Client: The target is UPF0102 protein DHV25_02335, from the Parcubacteria group.

Target sequence: MRLATRSASLPTCETYYQALGRIGERIAFDFVRQHGYEVVDQHVTAREGELDLIALDQGEFVFIEVKTRRSRLFGEPEYALTPFKLQRIRRAIAKYVQRHGIINQPYRLDCICIVISHFRSDVRHYIGCG

Starting nanobody, numbered sequentially: QVQLVESGGGLVQAGGSLRLSCAASERTFSRYVMGWFRQAPGKEREFVAAIPRSGSSTDYADSVKGRFTISRDNNKNTISLQMNSLKPEDTAVYYCAAKPDDLLTILTPEDIHWGQGTQVTVSS

The predicted pose of the binder on its target:
């Protein structure tokens, strides 16, 4: 008599916080397009780190870190990035710039902070936060 | 099919109170996040309050915090909006809203189900 077969792991398993982040990134995508930005890339993964959203604002490359929460708390500004996180983002930007041949072109780092509630989201865009 | 029936609207003097109700089917009530929106003439429909199935983690627009209270009655399958200290700026058509209690539905406003609306008029 054979025991129950071992089940294979699911191909993808998404945690609550992963889903929240993905939804926030979609909101940020729509937001920048509605404000006249051209989105050039999303979810760029490198060994050095991840780039959430990359856009053009009238010829300037804009790298956008998307932060998504269910509430606003703390005394620290919501757009603040730790030195550690900032360094990882900067390394990922440098790799992206090298790979896509955009050396010697202007670029900046922005932050989009999103609070998601039941029926709404609140989107705040912080230009040049890095 | 989701059907929402609002009641309780009317005319009230500034400083007064009014209580709105929204009835839903047991199936909707047990599965959906419910809330209230309002739309004043010439303005976009705006969020007022929401209450999840659990009854905790209620959410309010800043303009109504401290004056309005959303609640749910699981026995009657209704939500209510108690509106106190009413101002002329609160004049609007108030809509009951329901949507699935799922994070992904924040991206799909077409999944929001609306009532027909009930008029609230606050005179000065």
């Amino acid at each position: 008599m054979r025991l129950a077969t071992r089940s294979a792991s699911l191909p993808t398993c998404e945690t609550y916080y992963q889903a929240l982040g993905r939804i926030g990134e979609r909101i940020a995508f729509d937001f920048v397009r509605q404000h006249g930005y051209e989105v050039v890339d999303q979810h760029v993964t490198a060994r050095e780190g991840e780039l959430d959203l990359i856009a053009l604002d009238q010829g300037e490359f804009v790298f956008i870190e998307v932060k998504t929460r269910r509430s606003r708390l703390f005394g620290e500004p919501e757009y603040a990035l730790t030195p550690f996180k900032l360094q990882r983002i900067r390394r990922a930007i440098a790799k992206y710039v090298q790979r896509h041949g955009i050396i010697n072109q202007p670029y900046r780092l922005d932050c989009i902070c999103i609070v998601i509630s039941h029926f709404r989201s609140d989107v705040r865009h912080y230009i040049g936060c890095g | 099919q989701v059907q929402l029936v609002e009641s309780g609207g009317g005319l009230v003097q500034a400083g007064g109170s009014l209580r709105l109700s929204c009835a839903a089917s047991e199936r909707t009530f047990s599965r959906y996040v419910m809330g209230w929106f309002r739309q004043a003439p010439g303005k976009e429909r705006e969020f007022v309050a929401a209450i999840p199935r659990s009854g905790s983690s209620t959410d309010y627009a800043d303009s109504v915090k401290g004056r309005f209270t959303i609640s749910r009655d699981n026995n009657k399958n209704t939500i209510s909006l108690q509106m106190n200290s009413l101002k002329p700026e609160d004049t609007a058509v108030y809509y009951c809203a329901a949507k699935p209690d799922d994070l992904l539905t924040i991206l799909t406003p077409e999944d929001i189900h609306w009532g027909q609306g009930t008029q609230v008029t606050v005179s000065s």

Consultant: All structures and binding effects here are predicted by computation, not measured in a laboratory.

Client: What do V33A in CDR1 and L103P in CDR3 do to the binder?

Consultant: Together they are predicted to impair binding. A33 still meets target H118 and F119, but P103 gives up leucine's contacts with the target's helical Y16, L20 and I23 and only grazes R70. The binder shifts, trading its CDR2 contacts with H118 for CDR3 ones. The starting design remains the incumbent.

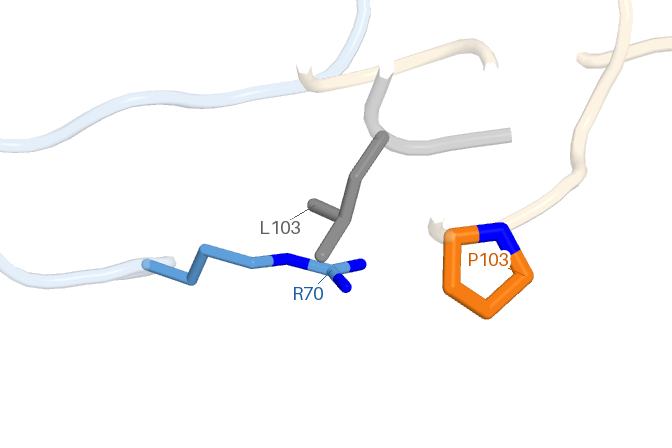
L103P near target R70, with the old binder overlaid on the new pose, the old side chain gray, the new one orange and target residues blue. Throughout, dashed lines are the polar contacts of just the one model drawn; the text goes by what most predictions agree on, which may be fewer bonds.

Client: What about V33I with P52I in CDR2?

Consultant: This pair is predicted to impair binding, and the variant cannot be placed reliably. The original valine and proline both lie against target H118, so larger side chains may crowd it.

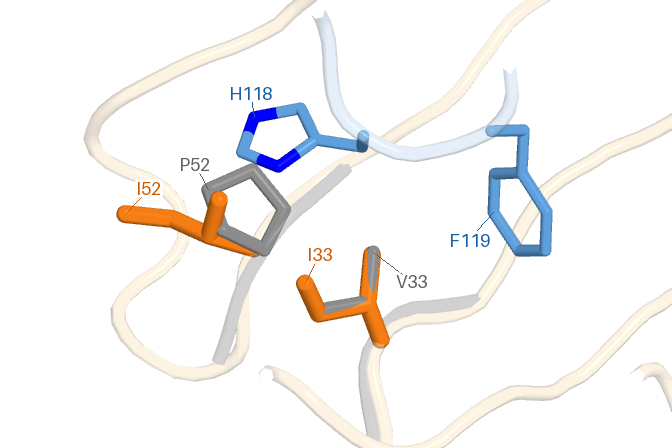
V33I and P52I, overlaid on the earlier pose beside target H118 and F119.

Client: And A50S, in CDR2?

Consultant: Predicted binding is essentially unchanged. Serine keeps alanine's contact with target F119 but loses H118, and binder S57's backbone hydrogen bond to H118 disappears. Those contacts seem dispensable here, though the incumbent keeps A50.

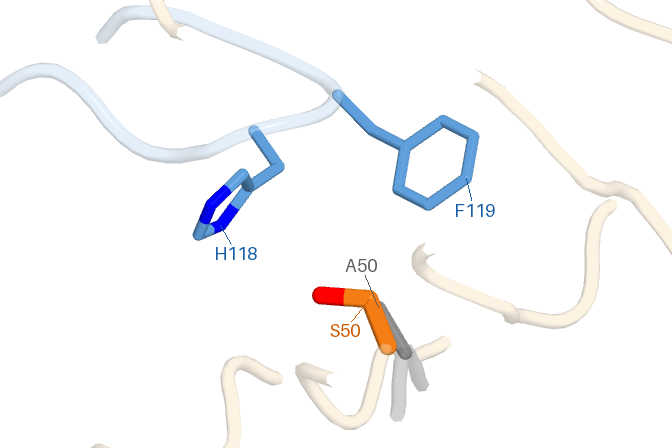
A50S beside target H118 and F119.

Client: How does K99L in CDR3 fare?

Consultant: It is predicted to impair binding severely. Lysine rests against target F119 while hydrogen-bonding to the H118 backbone. Leucine is hydrophobic but cannot donate that side-chain bond, which may explain why no reliable pose emerges.

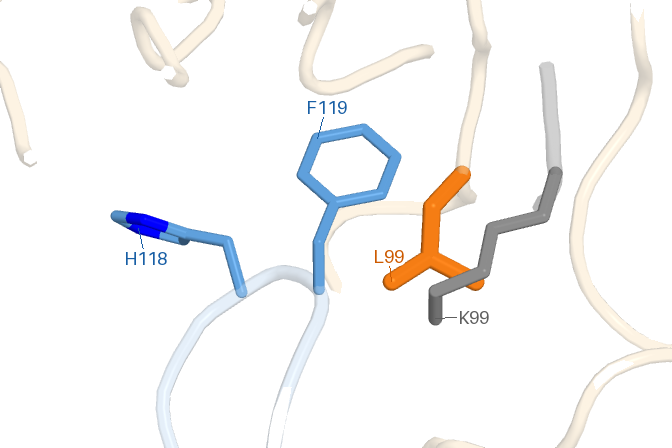
K99L with target H118 and F119.

Client: Suppose P52G is combined with I112P in CDR3?

Consultant: That combination is predicted to impair binding. G52 loses proline's contact with target H118 and just brushes L73, while P112 still meets F119. The pose moves, and binder I106 leaves F119. Glycine may loosen CDR2, but either edit could be responsible.

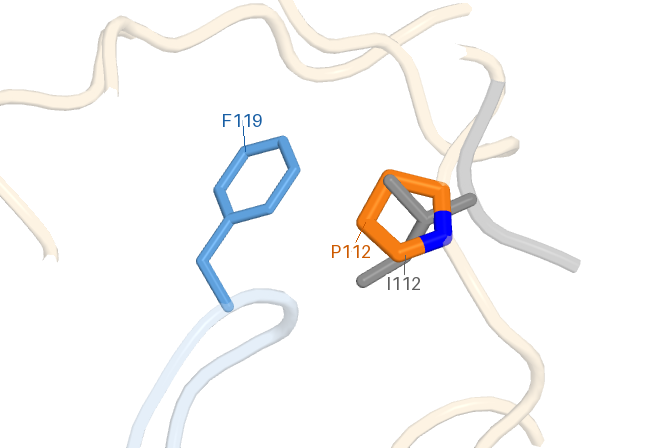
I112P beside target F119, with the old binder overlaid on the new pose.

Client: What happens with L104K, in CDR3?

Consultant: It leaves predicted binding about level, and the incumbent stays. Leucine sits against target I23, whereas lysine only skims it, suggesting that this hydrophobic contact contributes little.

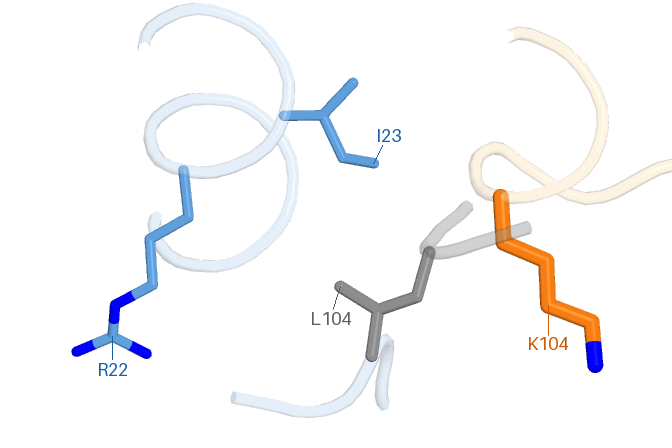
L104K near target R22 and I23.

Client: And P52L alone?

Consultant: The edit is predicted to impair binding, leaving the binder's placement uncertain. Proline's compact ring may fit target H118, or hold CDR2 in shape, in a way leucine cannot.

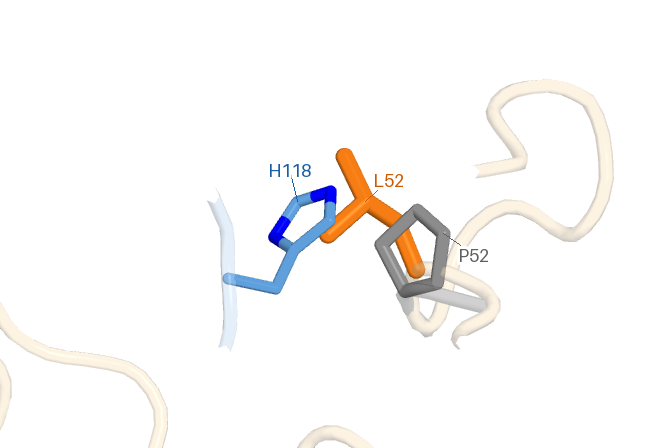
P52L, overlaid on the earlier pose beside target H118.

Client: What does L104E do?

Consultant: It is predicted to improve binding, and this variant becomes the incumbent. Glutamate exchanges leucine's contact with target I23 for a salt bridge to the neighbouring R22. The complementary charge probably explains a gain that lysine did not give.

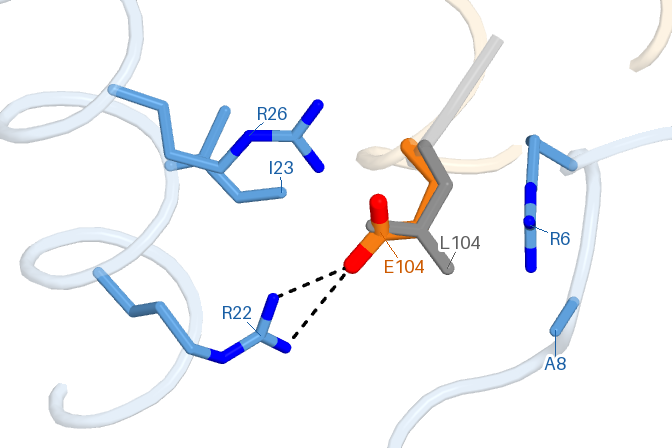
L104E with target R22, I23 and R26.

Client: How about L103Q and T105I, both in CDR3?

Consultant: They are predicted to impair binding sharply, and no dependable pose results. The incumbent's L103 nestles among target Y16, A19, L20, I23 and R70, whereas T105 has no lasting contact. Polar glutamine plausibly suits that largely hydrophobic patch poorly, though T105I may also contribute.

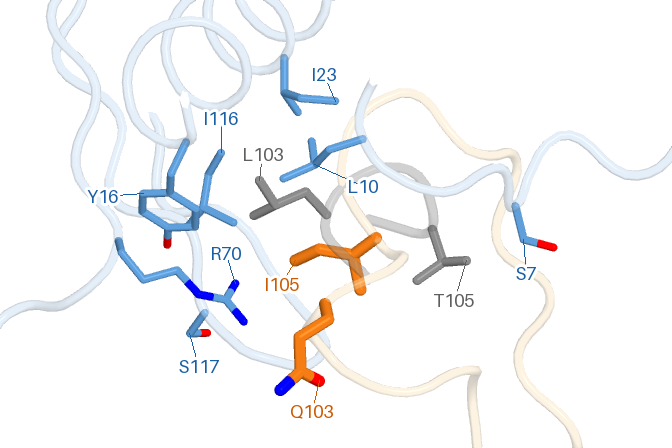
L103Q and T105I, overlaid on the earlier pose near target Y16, I23 and R70.

Client: What about D102N with T108Y, also in CDR3?

Consultant: These edits are predicted to improve binding, and both enter the incumbent. Neither original residue holds a steady target contact, nor does N102, but Y108 lies against target R6. Aromatic rings pair well with arginine, although removing the charge at binder position 102 could matter too.

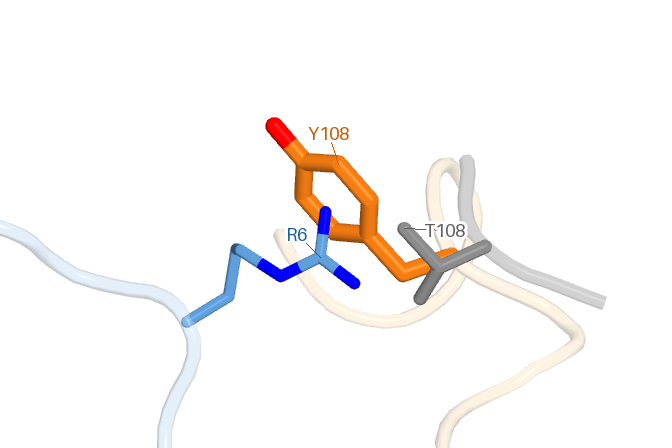
T108Y beside target R6.

Client: And L103P with Y108L?

Consultant: The pair is predicted to impair binding greatly. P103 retains target Y16 and I23 but loses L20 and R70, while L108 gives up R6 without finding a steady partner. Proline also constrains the backbone, so lost contacts and altered loop shape may both count.

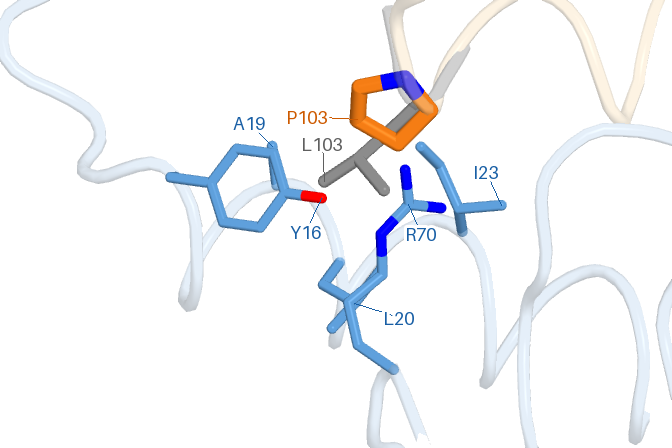
L103P among target Y16, A19, L20, I23 and R70.

Client: What if Y108L accompanies K99G?

Consultant: That variant is predicted to impair binding severely. Glycine loses lysine's hydrogen bond to target H118 and nearly all contact with F119, which binder A97 also leaves. L108 meets target L3 instead of R6. The result fits an important role for K99, without separating the edits.

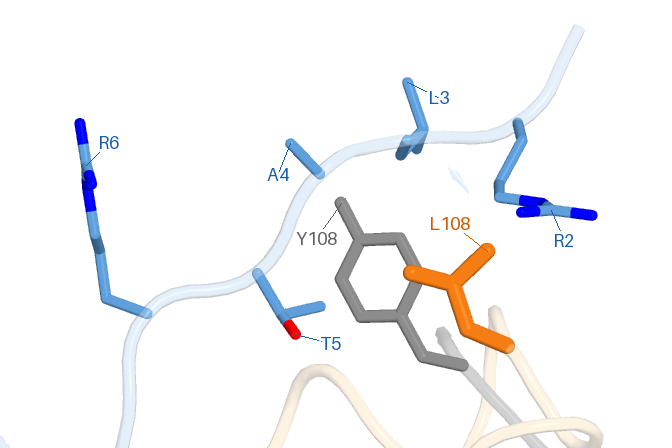
Y108L near target R2, L3 and R6.

Client: How do S57T in CDR2 and D111G in CDR3 fare?

Consultant: They are predicted to impair binding. T57 loses serine's backbone hydrogen bond to target H118, only brushing it and L73, and G111 forfeits aspartate's salt bridge with target R6. A new bridge from binder D101 to target R70 apparently does not compensate. Since the H118 bond has vanished harmlessly before, losing D111 may matter more.

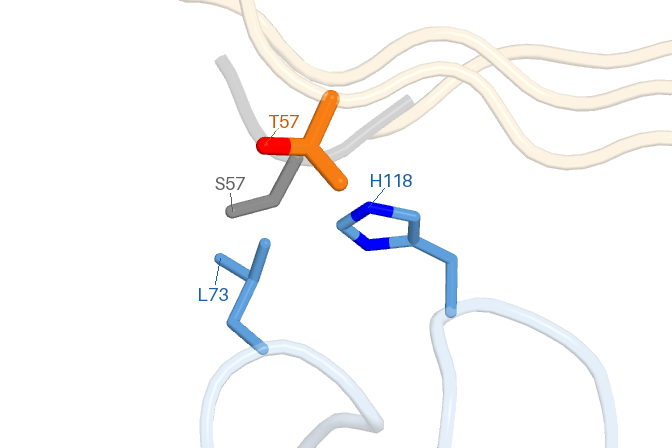
S57T beside target L73 and H118.

Client: What about P52S with Y108P?

Consultant: Together they are predicted to impair binding heavily, with no trustworthy pose. They remove the rings that meet target H118 and R6, and moving proline from one binder loop to another could disturb both.

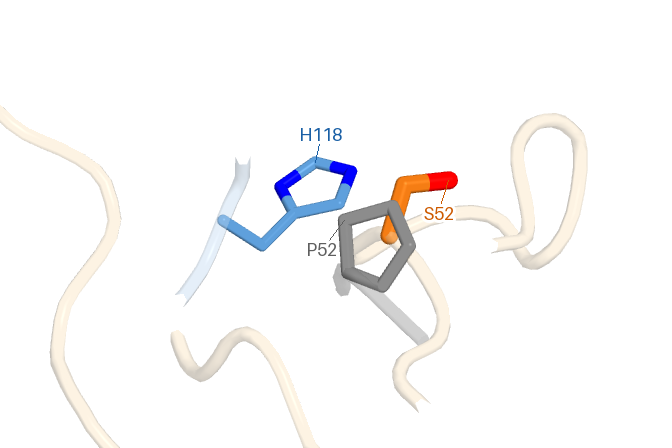
P52S near target H118.

Client: And D101N with L107I, in CDR3?

Consultant: This variant is predicted to impair binding greatly. N101 loses aspartate's faint contact with target R70, while I107 meets target I23 and R26 just as leucine does. These small contact changes do not explain so large an effect.

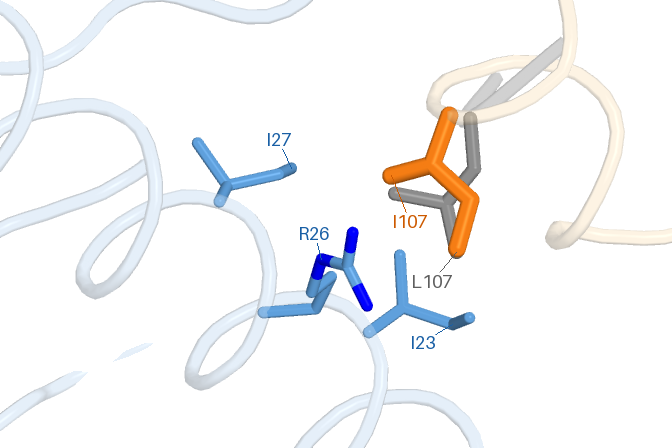
L107I beside target I23, R26 and I27.

Client: What do E104Y and I112R do?

Consultant: They are predicted to improve binding, and the incumbent takes both. Y104 surrenders the salt bridge with target R22 but spreads across L3, E14, A19 and I23, hydrogen-bonding to E14. R112 keeps isoleucine's contact with target F119 and adds a hydrogen bond to its backbone. Binder Y108 now engages target R2 and the L3 backbone, while binder L103 leaves target L20. Both new residues combine packing with polar bonding, so either could drive the gain.

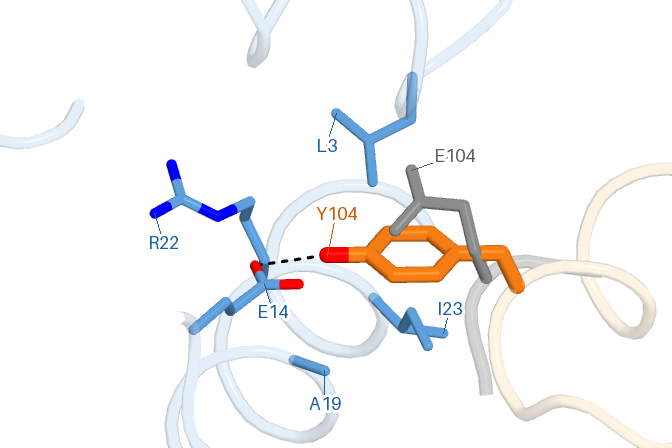
E104Y among target L3, E14, A19, R22 and I23.

Client: How about K99L with D111G?

Consultant: They are predicted to impair binding severely, and the pose becomes unreliable. The edits remove lysine's hydrogen bond to target H118 and aspartate's salt bridge, now with target R2. K99L was highly damaging alone, so it may account for much of this.

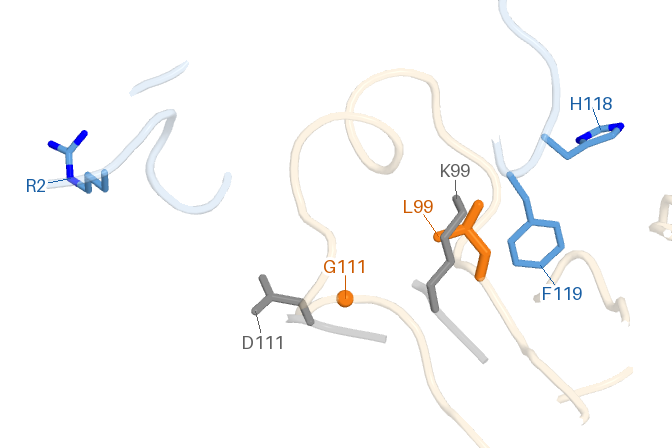
K99L and D111G with target R2, H118 and F119.

Client: Which design is best overall?

Consultant: The incumbent carrying D102N, E104Y (originally leucine), T108Y and I112R. It is predicted to improve binding greatly over the start, and its modelled interface is confident.

Final sequence: QVQLVESGGGLVQAGGSLRLSCAASERTFSRYVMGWFRQAPGKEREFVAAIPRSGSSTDYADSVKGRFTISRDNNKNTISLQMNSLKPEDTAVYYCAAKPDNLYTILYPEDRHWGQGTQVTVSS

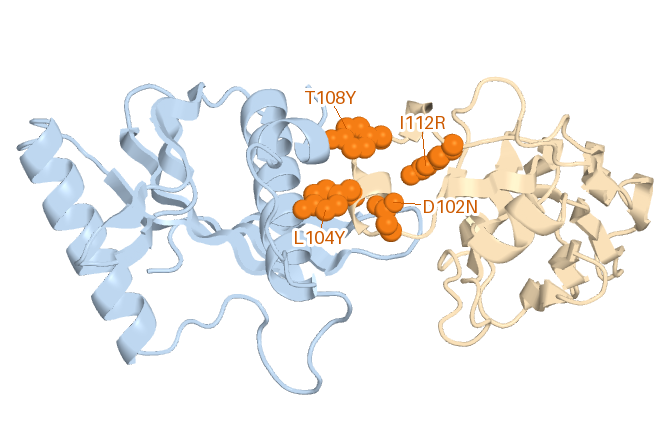
The final complex, with the target pale blue, the binder pale orange and side chains that differ from the start as orange spheres.

Client: What does this target want from a binder?

Consultant: The predictions favor enclosing the target's loop from S117 to R120. Binder V33, F37, F47, A50, A97 and I106 surround F119 with hydrophobic side chains, P52 meets H118, and D59 supplies a negative charge for R120. Long hydrogen-bond donors, K99 and R112, reach that loop's backbone.

Along the target's helical face, they favor leucine at binder positions 103 and 107. Position 104 benefits from a side chain with a polar partner: glutamate for target R22 or, alongside R112, tyrosine for target E14. Near the target's arginine-bearing N-terminus, the favored design offers aromatic Y108 and acidic E110 and D111.

They disfavor replacing binder K99 or P52, for which there is single-edit evidence. Proline or glutamine at 103, leucine or proline at 108, glycine at 111 and even the conservative D101N and L107I also look worth avoiding, though each appears only in combination.